The target is bacterial ferrous iron transport protein A: MVERIPLTDMKTGETGKVVEILAGRGVHNRLRALGLRDGVKVTKVSAAFARGPVVLQVYGAQTALGFGISHKIIVDVKR

The starting binder is a nanobody (VHH): QVQLVESGGGSVQAGGSLRLSCAASGKTSDILQLGWFRQAPGKEREGVAALLINFGITYYADSVKGRFTVSLDNAKNTVYLQMNSLKPEDTALYYCAALSVYYDSSGKIQGDNYWGQGTQVTVSA

Here is the predicted structure of the unmutated complex.
């Protein structure tokens, strides 16, 4: 079953496909520079601490994103 | 496995300082985050300060910004919390916490959380 959720709701080690980024042009451009855009697979490495940064794996590289930006990235996860 | 040992808690008067230490041992090469949580009686546990090791990123709760500083001694695998200008509302049980991230035998990313036993900080008026 495929669920559509914010990236921040992914579990550690879970892989999802980016389907929407609910943000303006500047944030889109920044995320594209990190390899994050519609259709891209992303794996949550996770943050253990409340609303601290989220760590992702994209194209084999780890990237840290603030919680606010990460909450705006919508993914499909297969559960 | 990761073991976390806290020290440095105690009682101080308002305006004082304390320095907490947390020594990490075991499989420390997999630790991605090290930091501090606290829990006051009757309240939910809250994040205080943390460091994302591979990224050199620190973050702080709004209530402690400018007063607390988190730092890491890589050679000792020890994270510190320098607490200055302490207030009675800082009174809590302070926990060291670690997030380890590793690849399992199938190549899948796994994450484990580790917690210390906690060290009491008491700030009197």
């Amino acid at each position: 079953m495929v669920e559509r959720i914010p990236l921040t709701d992914m579990k550690t080690g879970e892989t999802g496909k980016v389907v929407e980024i609910l943000a303006g042009r500047g944030v889109h451009n920044r995320l594209r520079a990190l390899g994050l855009r519609d259709g891209v697979k992303v794996t949550k490495v996770s943050a253990a601490f409340a609303r601290g940064p989220v760590v992702l794996q994209v194209y084999g590289a780890q990237t840290a994103l603030g919680f606010g930006i990460s909450h705006k990235i919508i993914v499909d996860v297969k559960r | 496995q990761v073991q976390l040992v806290e020290s440095g808690g105690g009682s101080v008067q308002a305006g004082g300082s304390l320095r907490l230490s947390c020594a990490a041992s075991g499989k420390t090469s997999d630790i991605l985050q090290l930091g501090w949580f606290r829990q006051a009686p009757g309240k939910e546990r809250e994040g205080v300060a943390a460091l994302l090791i591979n990224f050199g990123i620190t973050y702080y709760a709004d209530s402690v910004k400018g007063r607390f500083t988190v730092s890491l001694d890589n050679a000792k695998n020890t994270v510190y919390l320098q607490m200055n200008s302490l207030k009675p509302e800082d009174t809590a049980l302070y926990y060291c916490a670690a997030l380890s991230v590793y690849y399992d035998s199938s190549g899948k990313i796994q994450g484990d959380n580790y917690w210390g036993q906690g060290t009491q900080v008491t700030v009197s008026a």

The site centres on a target loop running from Val45 through Ser46, Ala47, Ala48, Phe49, Ala50, Arg51 and Gly52 to Pro53. It also takes in the target's Thr12, in another loop, and strand residues Thr43, Val55, Gln57, Gln62, Thr63 and Ala64. Numbering is sequential along each chain and follows no antibody scheme.

Every structure here is predicted, and each binding outcome is computed from the modelled interface rather than measured. Each mutant is made from, and compared with, the baseline, meaning the best design so far. The first baseline is the starting nanobody, which has no reliable placement on the target.

## Mutant 1

Leu32→Gln/Gln33→Ile/Ile57→His/Ile109→Trp changes all three of the binder's CDR loops, and the predicted effect is negative. Neither this mutant nor the baseline docks convincingly, so contacts cannot explain the difference. The starting sequence stays.

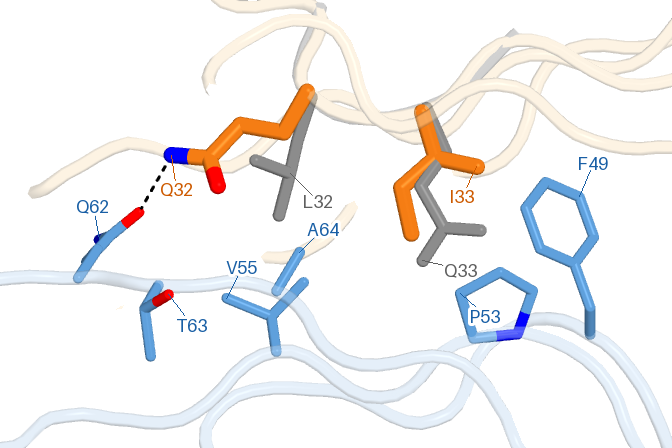
Gln33→Ile and Leu32→Gln near target Phe49, Pro53 and Val55, with the old binder laid onto the new pose (old side chains gray, new ones orange, target residues blue). These views use one predicted model apiece and draw its polar contacts as dashes; only those that persist from model to model count as bonds in the text.

## Mutant 2

Leu99→Gln, in CDR3, is predicted to strengthen binding. The binder now takes a defined position, with Gln99 hydrogen bonding to target Ser46 and resting against Ser46 and Phe49. An amide offers polar interactions that leucine cannot, which probably helps locate the binder on the loop. This mutant becomes the baseline.

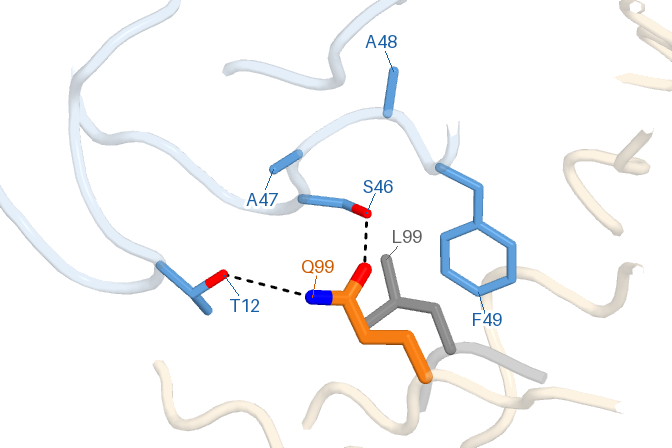
Leu99→Gln beside target Thr12 and Ser46 through Phe49.

## Mutant 3

With Leu52→Phe/Ile57→Gly/Tyr59→Trp/Ala98→Lys, computed binding goes down sharply, and the placement becomes uncertain. In the baseline's CDR2, Leu52 lies against target Pro53 and Val55, while Tyr59 covers much of the loop and bonds to the backbone of target Phe49. Larger rings may not fit there, and lysine at CDR3 position 98 may bring charge near the Phe49 ring, but no replacement is tested alone.

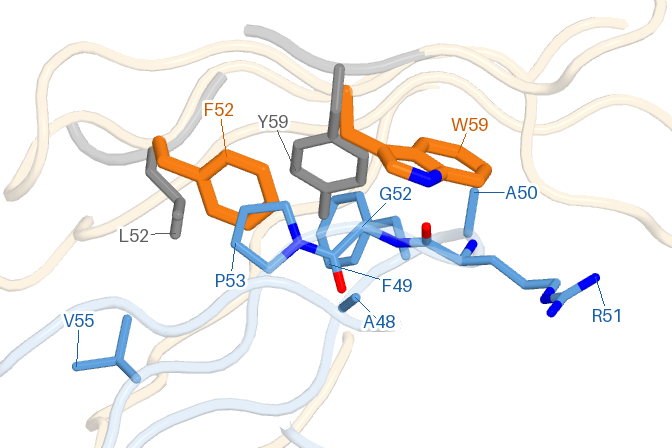
Tyr59→Trp and Leu52→Phe laid onto the baseline's pose, with target Ala48 through Pro53 and Val55.

## Mutant 4

Predicted affinity increases greatly with the CDR3 pair Tyr102→Trp/Asn113→Ile. Their own contacts explain little: position 102 has no lasting contact before or after, and Ile113 only grazes target Ala47 and Phe49.

Elsewhere, binder Gln99 gains hydrogen bonds to the backbone of target Val45 and Ala47, binder Leu32 meets Val45, and binder Ile109 leaves target Gly13. The pair may act indirectly by changing how CDR3 sits. Both replacements are carried forward.

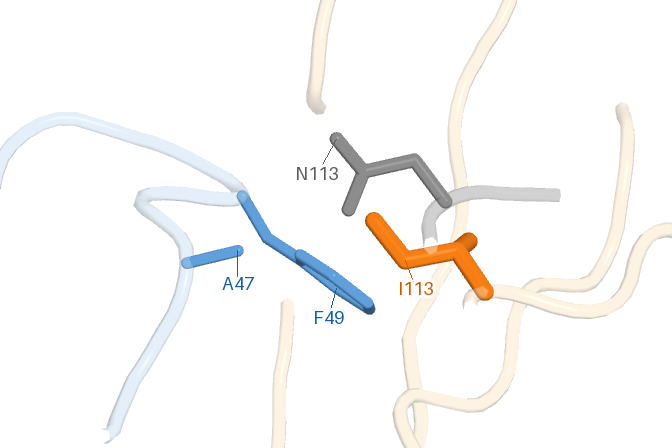
Asn113→Ile with target Ala47 and Phe49.

## Mutant 5

Gln33→Glu/Phe55→Ser is computed to be highly unfavorable and leaves no dependable binding mode. In the baseline, Gln33 of CDR1 bonds to the backbone of target Ala47 and touches Phe49, while Phe55 of CDR2 covers target Val55, Gln62, Thr63 and Ala64. Glutamate trades a hydrogen bond donor for a charge, and serine gives up the aromatic surface. Either could account for the loss.

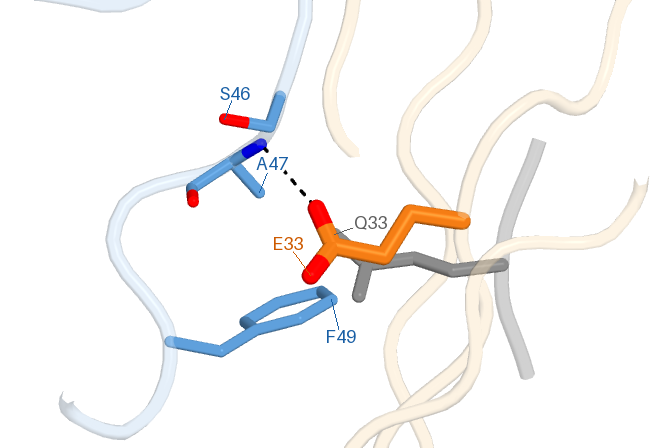
Gln33→Glu near target Ser46, Ala47 and Phe49.

## Mutant 6

For Leu32→Phe/Ala50→Leu/Val101→Thr/Ile109→Val, the predicted effect is strongly negative, and the binder cannot be placed reliably. The baseline's Leu32, Val101 and Ile109 gather around target Val45, and its Ala50 meets target Phe49. Altering size and polarity together plausibly spoils these nonpolar fits, though the individual effects are unresolved.

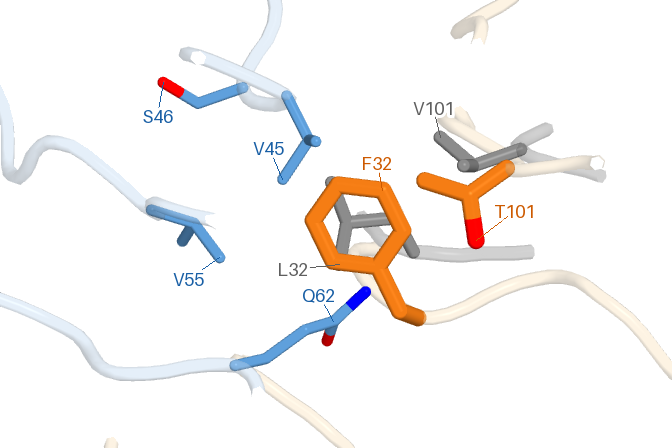
Leu32→Phe and Val101→Thr with target Val45, Ser46, Val55 and Gln62.

## Mutant 7

Computed binding goes up with Asp30→Asn/Asn54→Arg/Phe55→Trp/Tyr103→His. In CDR2, the long Arg54 side chain forms a hydrogen bond to target Gln62 that asparagine did not make, and Trp55 lays a larger ring over the same strand residues as phenylalanine. His103 of CDR3 keeps tyrosine's hydrogen bond to target Gln57 without its packing, and binder position 30 stays out of steady contact.

The new bond and broader ring are likely contributors, but neither is isolated. All four replacements enter the baseline.

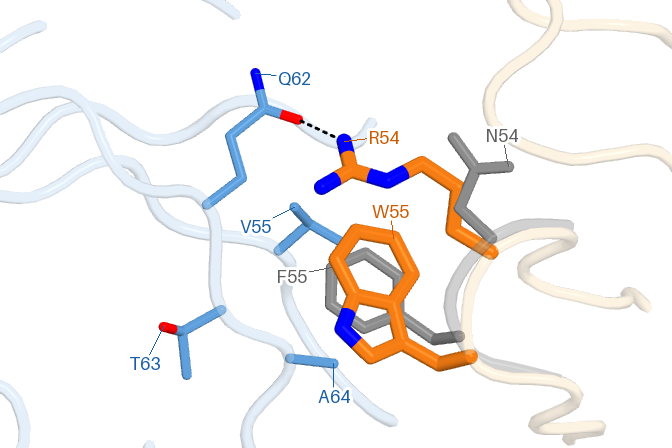
Phe55→Trp and Asn54→Arg with target Val55, Gln62, Thr63 and Ala64.

## Mutant 8

Gly35→Leu/Leu52→Ile/Gln99→Glu/Val101→Tyr is predicted to weaken binding greatly, and no trustworthy pose remains. The glutamate side chain cannot donate hydrogen bonds, which may break binder position 99's hold on the target backbone. Added bulk at binder positions 35 and 101 could also crowd target Phe49 and Val45, respectively.

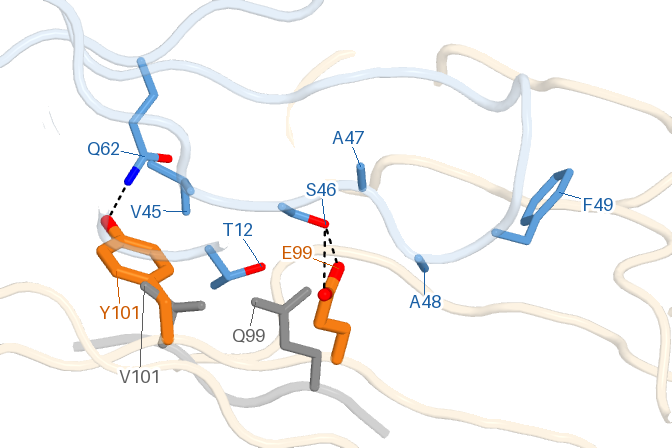
Gln99→Glu and Val101→Tyr with target Thr12, Val45 through Phe49 and Gln62.

## Mutant 9

Trp55→Phe/Gln99→Leu/His103→Tyr/Gly111→Ser restores three starting residues and adds a serine, and predicted affinity decreases steeply. Binder Phe55 and Tyr103 keep their target partners. Leu99, however, retains only target Phe49 and loses the backbone bonds, while binder Leu32 and Val101 come away from target Val45. Loss of the amide is the likeliest cause, in keeping with mutant 2.

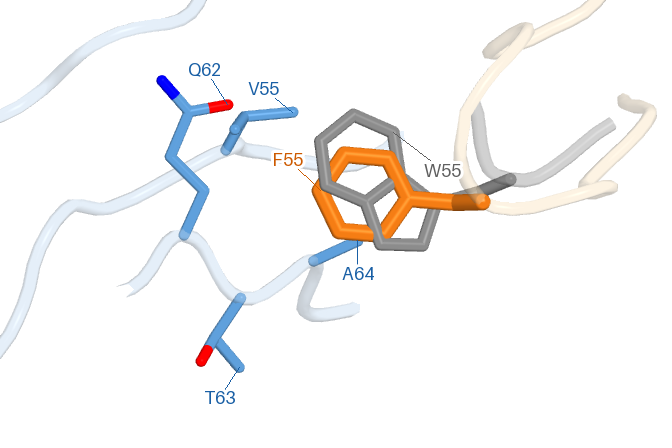
Trp55→Phe against target Val55 and Gln62 through Ala64.

## Mutant 10

The single CDR2 replacement Tyr59→Asp has a large negative predicted effect. Aspartate forms a salt bridge with target Arg51, bonds to the backbone of Gly52 and still touches Pro53. It gives up tyrosine's backbone bond to target Phe49 and its coverage of Phe49, Ala50 and Gly52, and binder His103 loses its bond to target Gln57. A charge pair apparently cannot replace a ring spread along this loop.

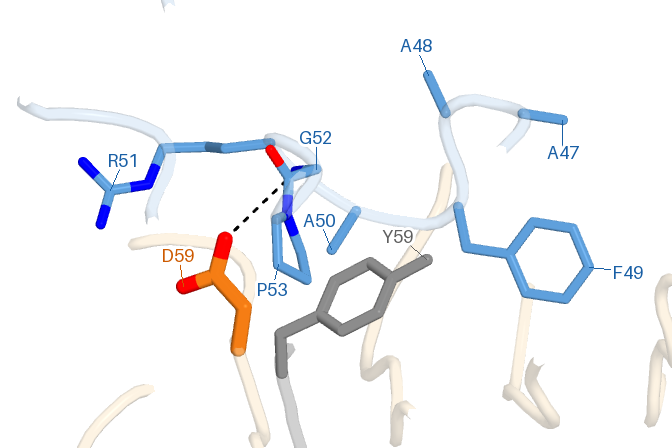
Tyr59→Asp beside the target loop from Ala47 to Pro53, including Arg51.

## Mutant 11

With Gln99→His, computed binding goes down by a wide margin. Histidine keeps the backbone bond to target Ala47 and adds a bond to Thr12, but the one to the Val45 backbone disappears, as does binder His103's bond to target Gln57. The rigid ring seems unable to match the geometry of the flexible glutamine.

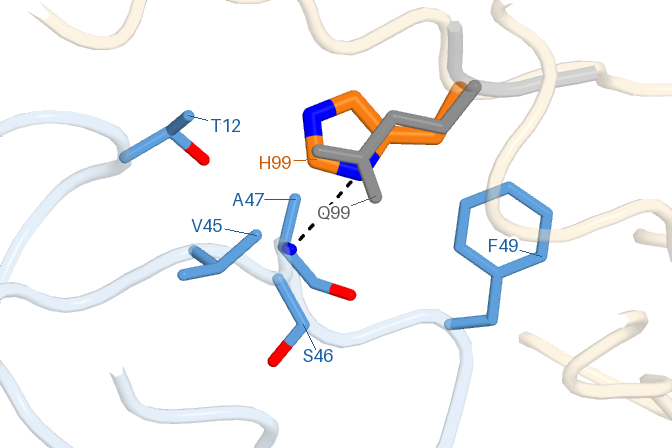
Gln99→His among target Thr12, Val45, Ser46, Ala47 and Phe49.

## Mutant 12

Gly35→Val, in CDR1, is computed to be very unfavorable. Valine presses against target Ala48 and Phe49, where glycine only brushed Phe49, and binder Gln33 and Gln99 gain bonds to target Ser46. Yet Gln33 loses its contact with Phe49, and binder Leu32 leaves target Val45 and Ser46. The added side chain probably takes up room the target loop needs to seat itself.

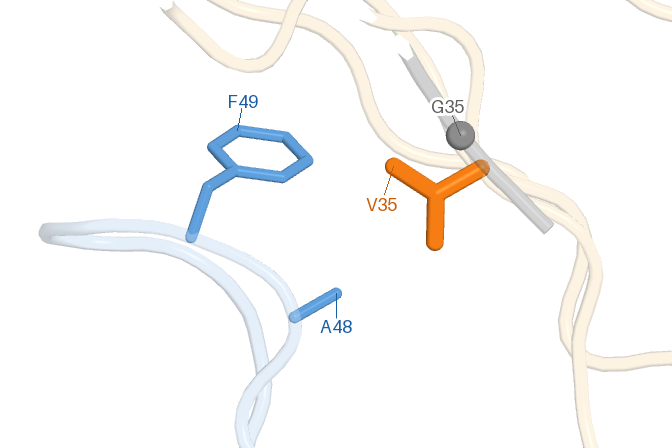
Gly35→Val next to target Ala48 and Phe49.

## Mutant 13

Predicted affinity decreases markedly for Gln33→Ile/Gln99→Asn. Both residues still touch target Phe49, but isoleucine loses position 33's bond to the target Ala47 backbone. Asparagine, one carbon shorter than glutamine, bonds to Ala47 but no longer to Val45. Binder Tyr59 also loses its backbone bond. Reach and polarity both appear to matter, although this pair does not separate them.

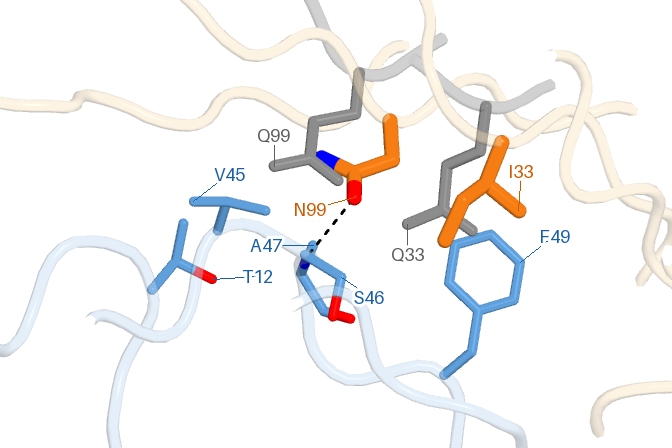
Gln99→Asn and Gln33→Ile with target Val45, Ser46, Ala47 and Phe49.

## Mutant 14

Tyr59→Val/Ile109→Val is predicted to weaken binding severely. Val59 touches target Ala48, Ala50 and Pro53 but neither covers nor bonds to Phe49, and Val109 trades target Gln57 for Val45. Binder Gln33 gains contacts while Leu32 and Leu52 lose some. As in mutant 10, removing the tyrosine is a plausible cause, though position 109 may contribute.

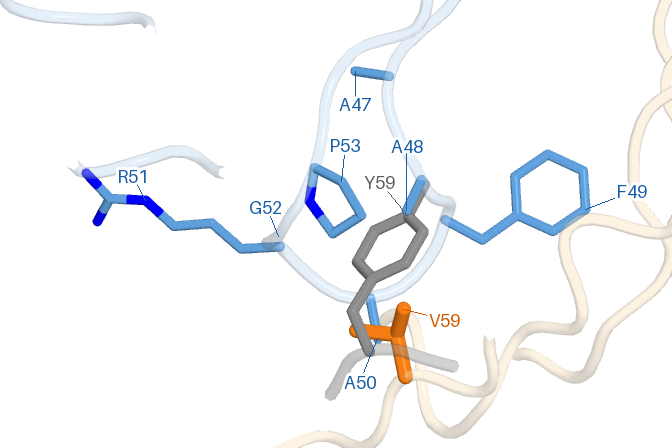
Tyr59→Val along target Ala47 through Pro53.

## Mutant 15

For Leu32→Glu/Leu34→Gly/Gly35→Ala/Ala50→Leu, computed binding goes down heavily. Glu32 keeps none of leucine's contacts with target Val45, Ser46 and Val55, and Gly34 makes no stable contact. Binder Ala35 and Leu50 both meet target Phe49, yet binder Tyr59 loses its hold on that residue and Gln99 its bond to target Val45. Charge at a nonpolar patch and crowding around Phe49 are both possible reasons.

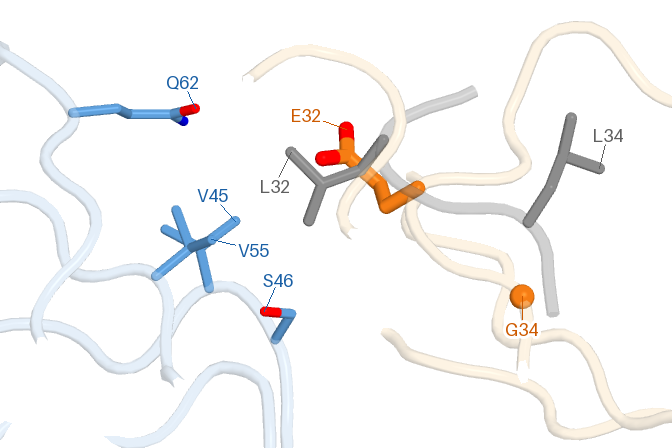
Leu32→Glu and Leu34→Gly with target Val45, Ser46, Val55 and Gln62.

## Mutant 16

The predicted effect of Leu32→Arg alone is strongly negative. Arginine merely skims target Val45 and Gln62, and the bonds from binder Gln99 to target Val45 and from binder His103 to target Gln57 vanish. Together with the glutamate in mutant 15, this suggests that the patch between the target's valines suits a nonpolar side chain better than either charge.

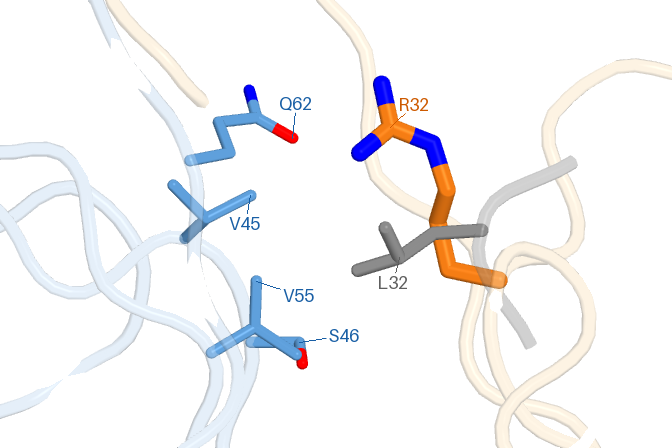
Leu32→Arg near target Val45, Ser46, Val55 and Gln62.

## Mutant 17

Ile113→Phe, in CDR3, is computed to be unfavorable. The ring makes fuller contact with target Ala47 and Phe49 than isoleucine does, but binder Gln99 no longer rests against Phe49. The two binder side chains may compete for space, and the baseline keeps isoleucine.

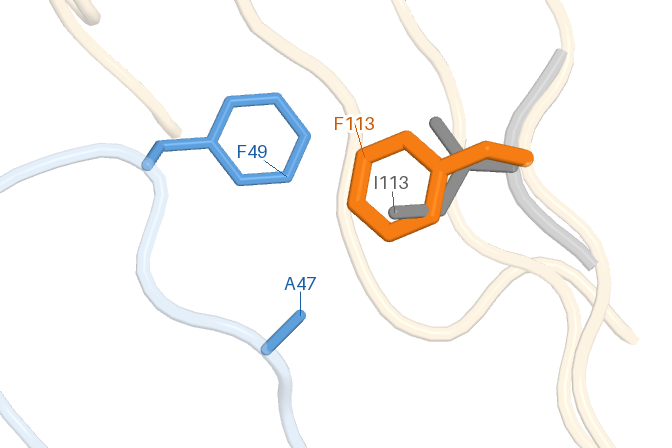
Ile113→Phe beside target Ala47 and Phe49.

## The resulting design

The best design overall is mutant 7: QVQLVESGGGSVQAGGSLRLSCAASGKTSNILQLGWFRQAPGKEREGVAALLIRWGITYYADSVKGRFTVSLDNAKNTVYLQMNSLKPEDTALYYCAAQSVWHDSSGKIQGDIYWGQGTQVTVSA

It carries Asp30→Asn/Asn54→Arg/Phe55→Trp/Leu99→Gln/Tyr102→Trp/Tyr103→His/Asn113→Ile. Its predicted binding is far stronger than that of the starting nanobody, and its interface is modelled with confidence.

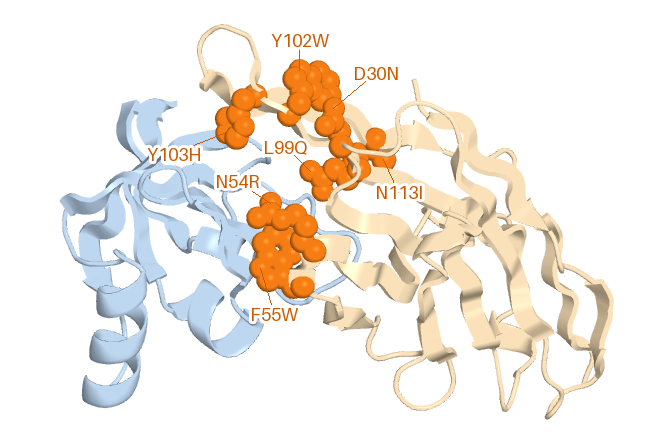
The whole final complex, with the target pale blue, the binder pale orange and side chains that differ from the start as orange spheres.

## What this target wants

The predictions favor a binder that surrounds target Phe49 and hydrogen bonds to the backbone of its loop. Binder Gln99 has the clearest support: it bonds to target Val45 and Ala47, and both leucine and histidine do worse in single comparisons. Binder Gln33 adds a neutral amide, and Tyr59 supplies a broad ring with a backbone bond. Framework Phe37 and the small binder residues Ala50 and Ala97 line the space for Phe49, with Gly35 apparently leaving it room.

Around this core, the models favor binder Leu32 and Val101 against target Val45, Leu52 against target Pro53 and Val55, and an aromatic residue at binder position 55 over the strands. Binder Arg54 and His103 bond to target Gln62 and Gln57, respectively, and binder Ile109 meets target Thr43, though their separate value is untested.

The predictions disfavor charge at binder position 32, loss of the ring at 59, replacement of the glutamine at 99, and extra bulk beside target Phe49 at binder positions 35 or 113. New contacts do not raise predicted affinity in the mutants where they come at the expense of the existing hold on the loop.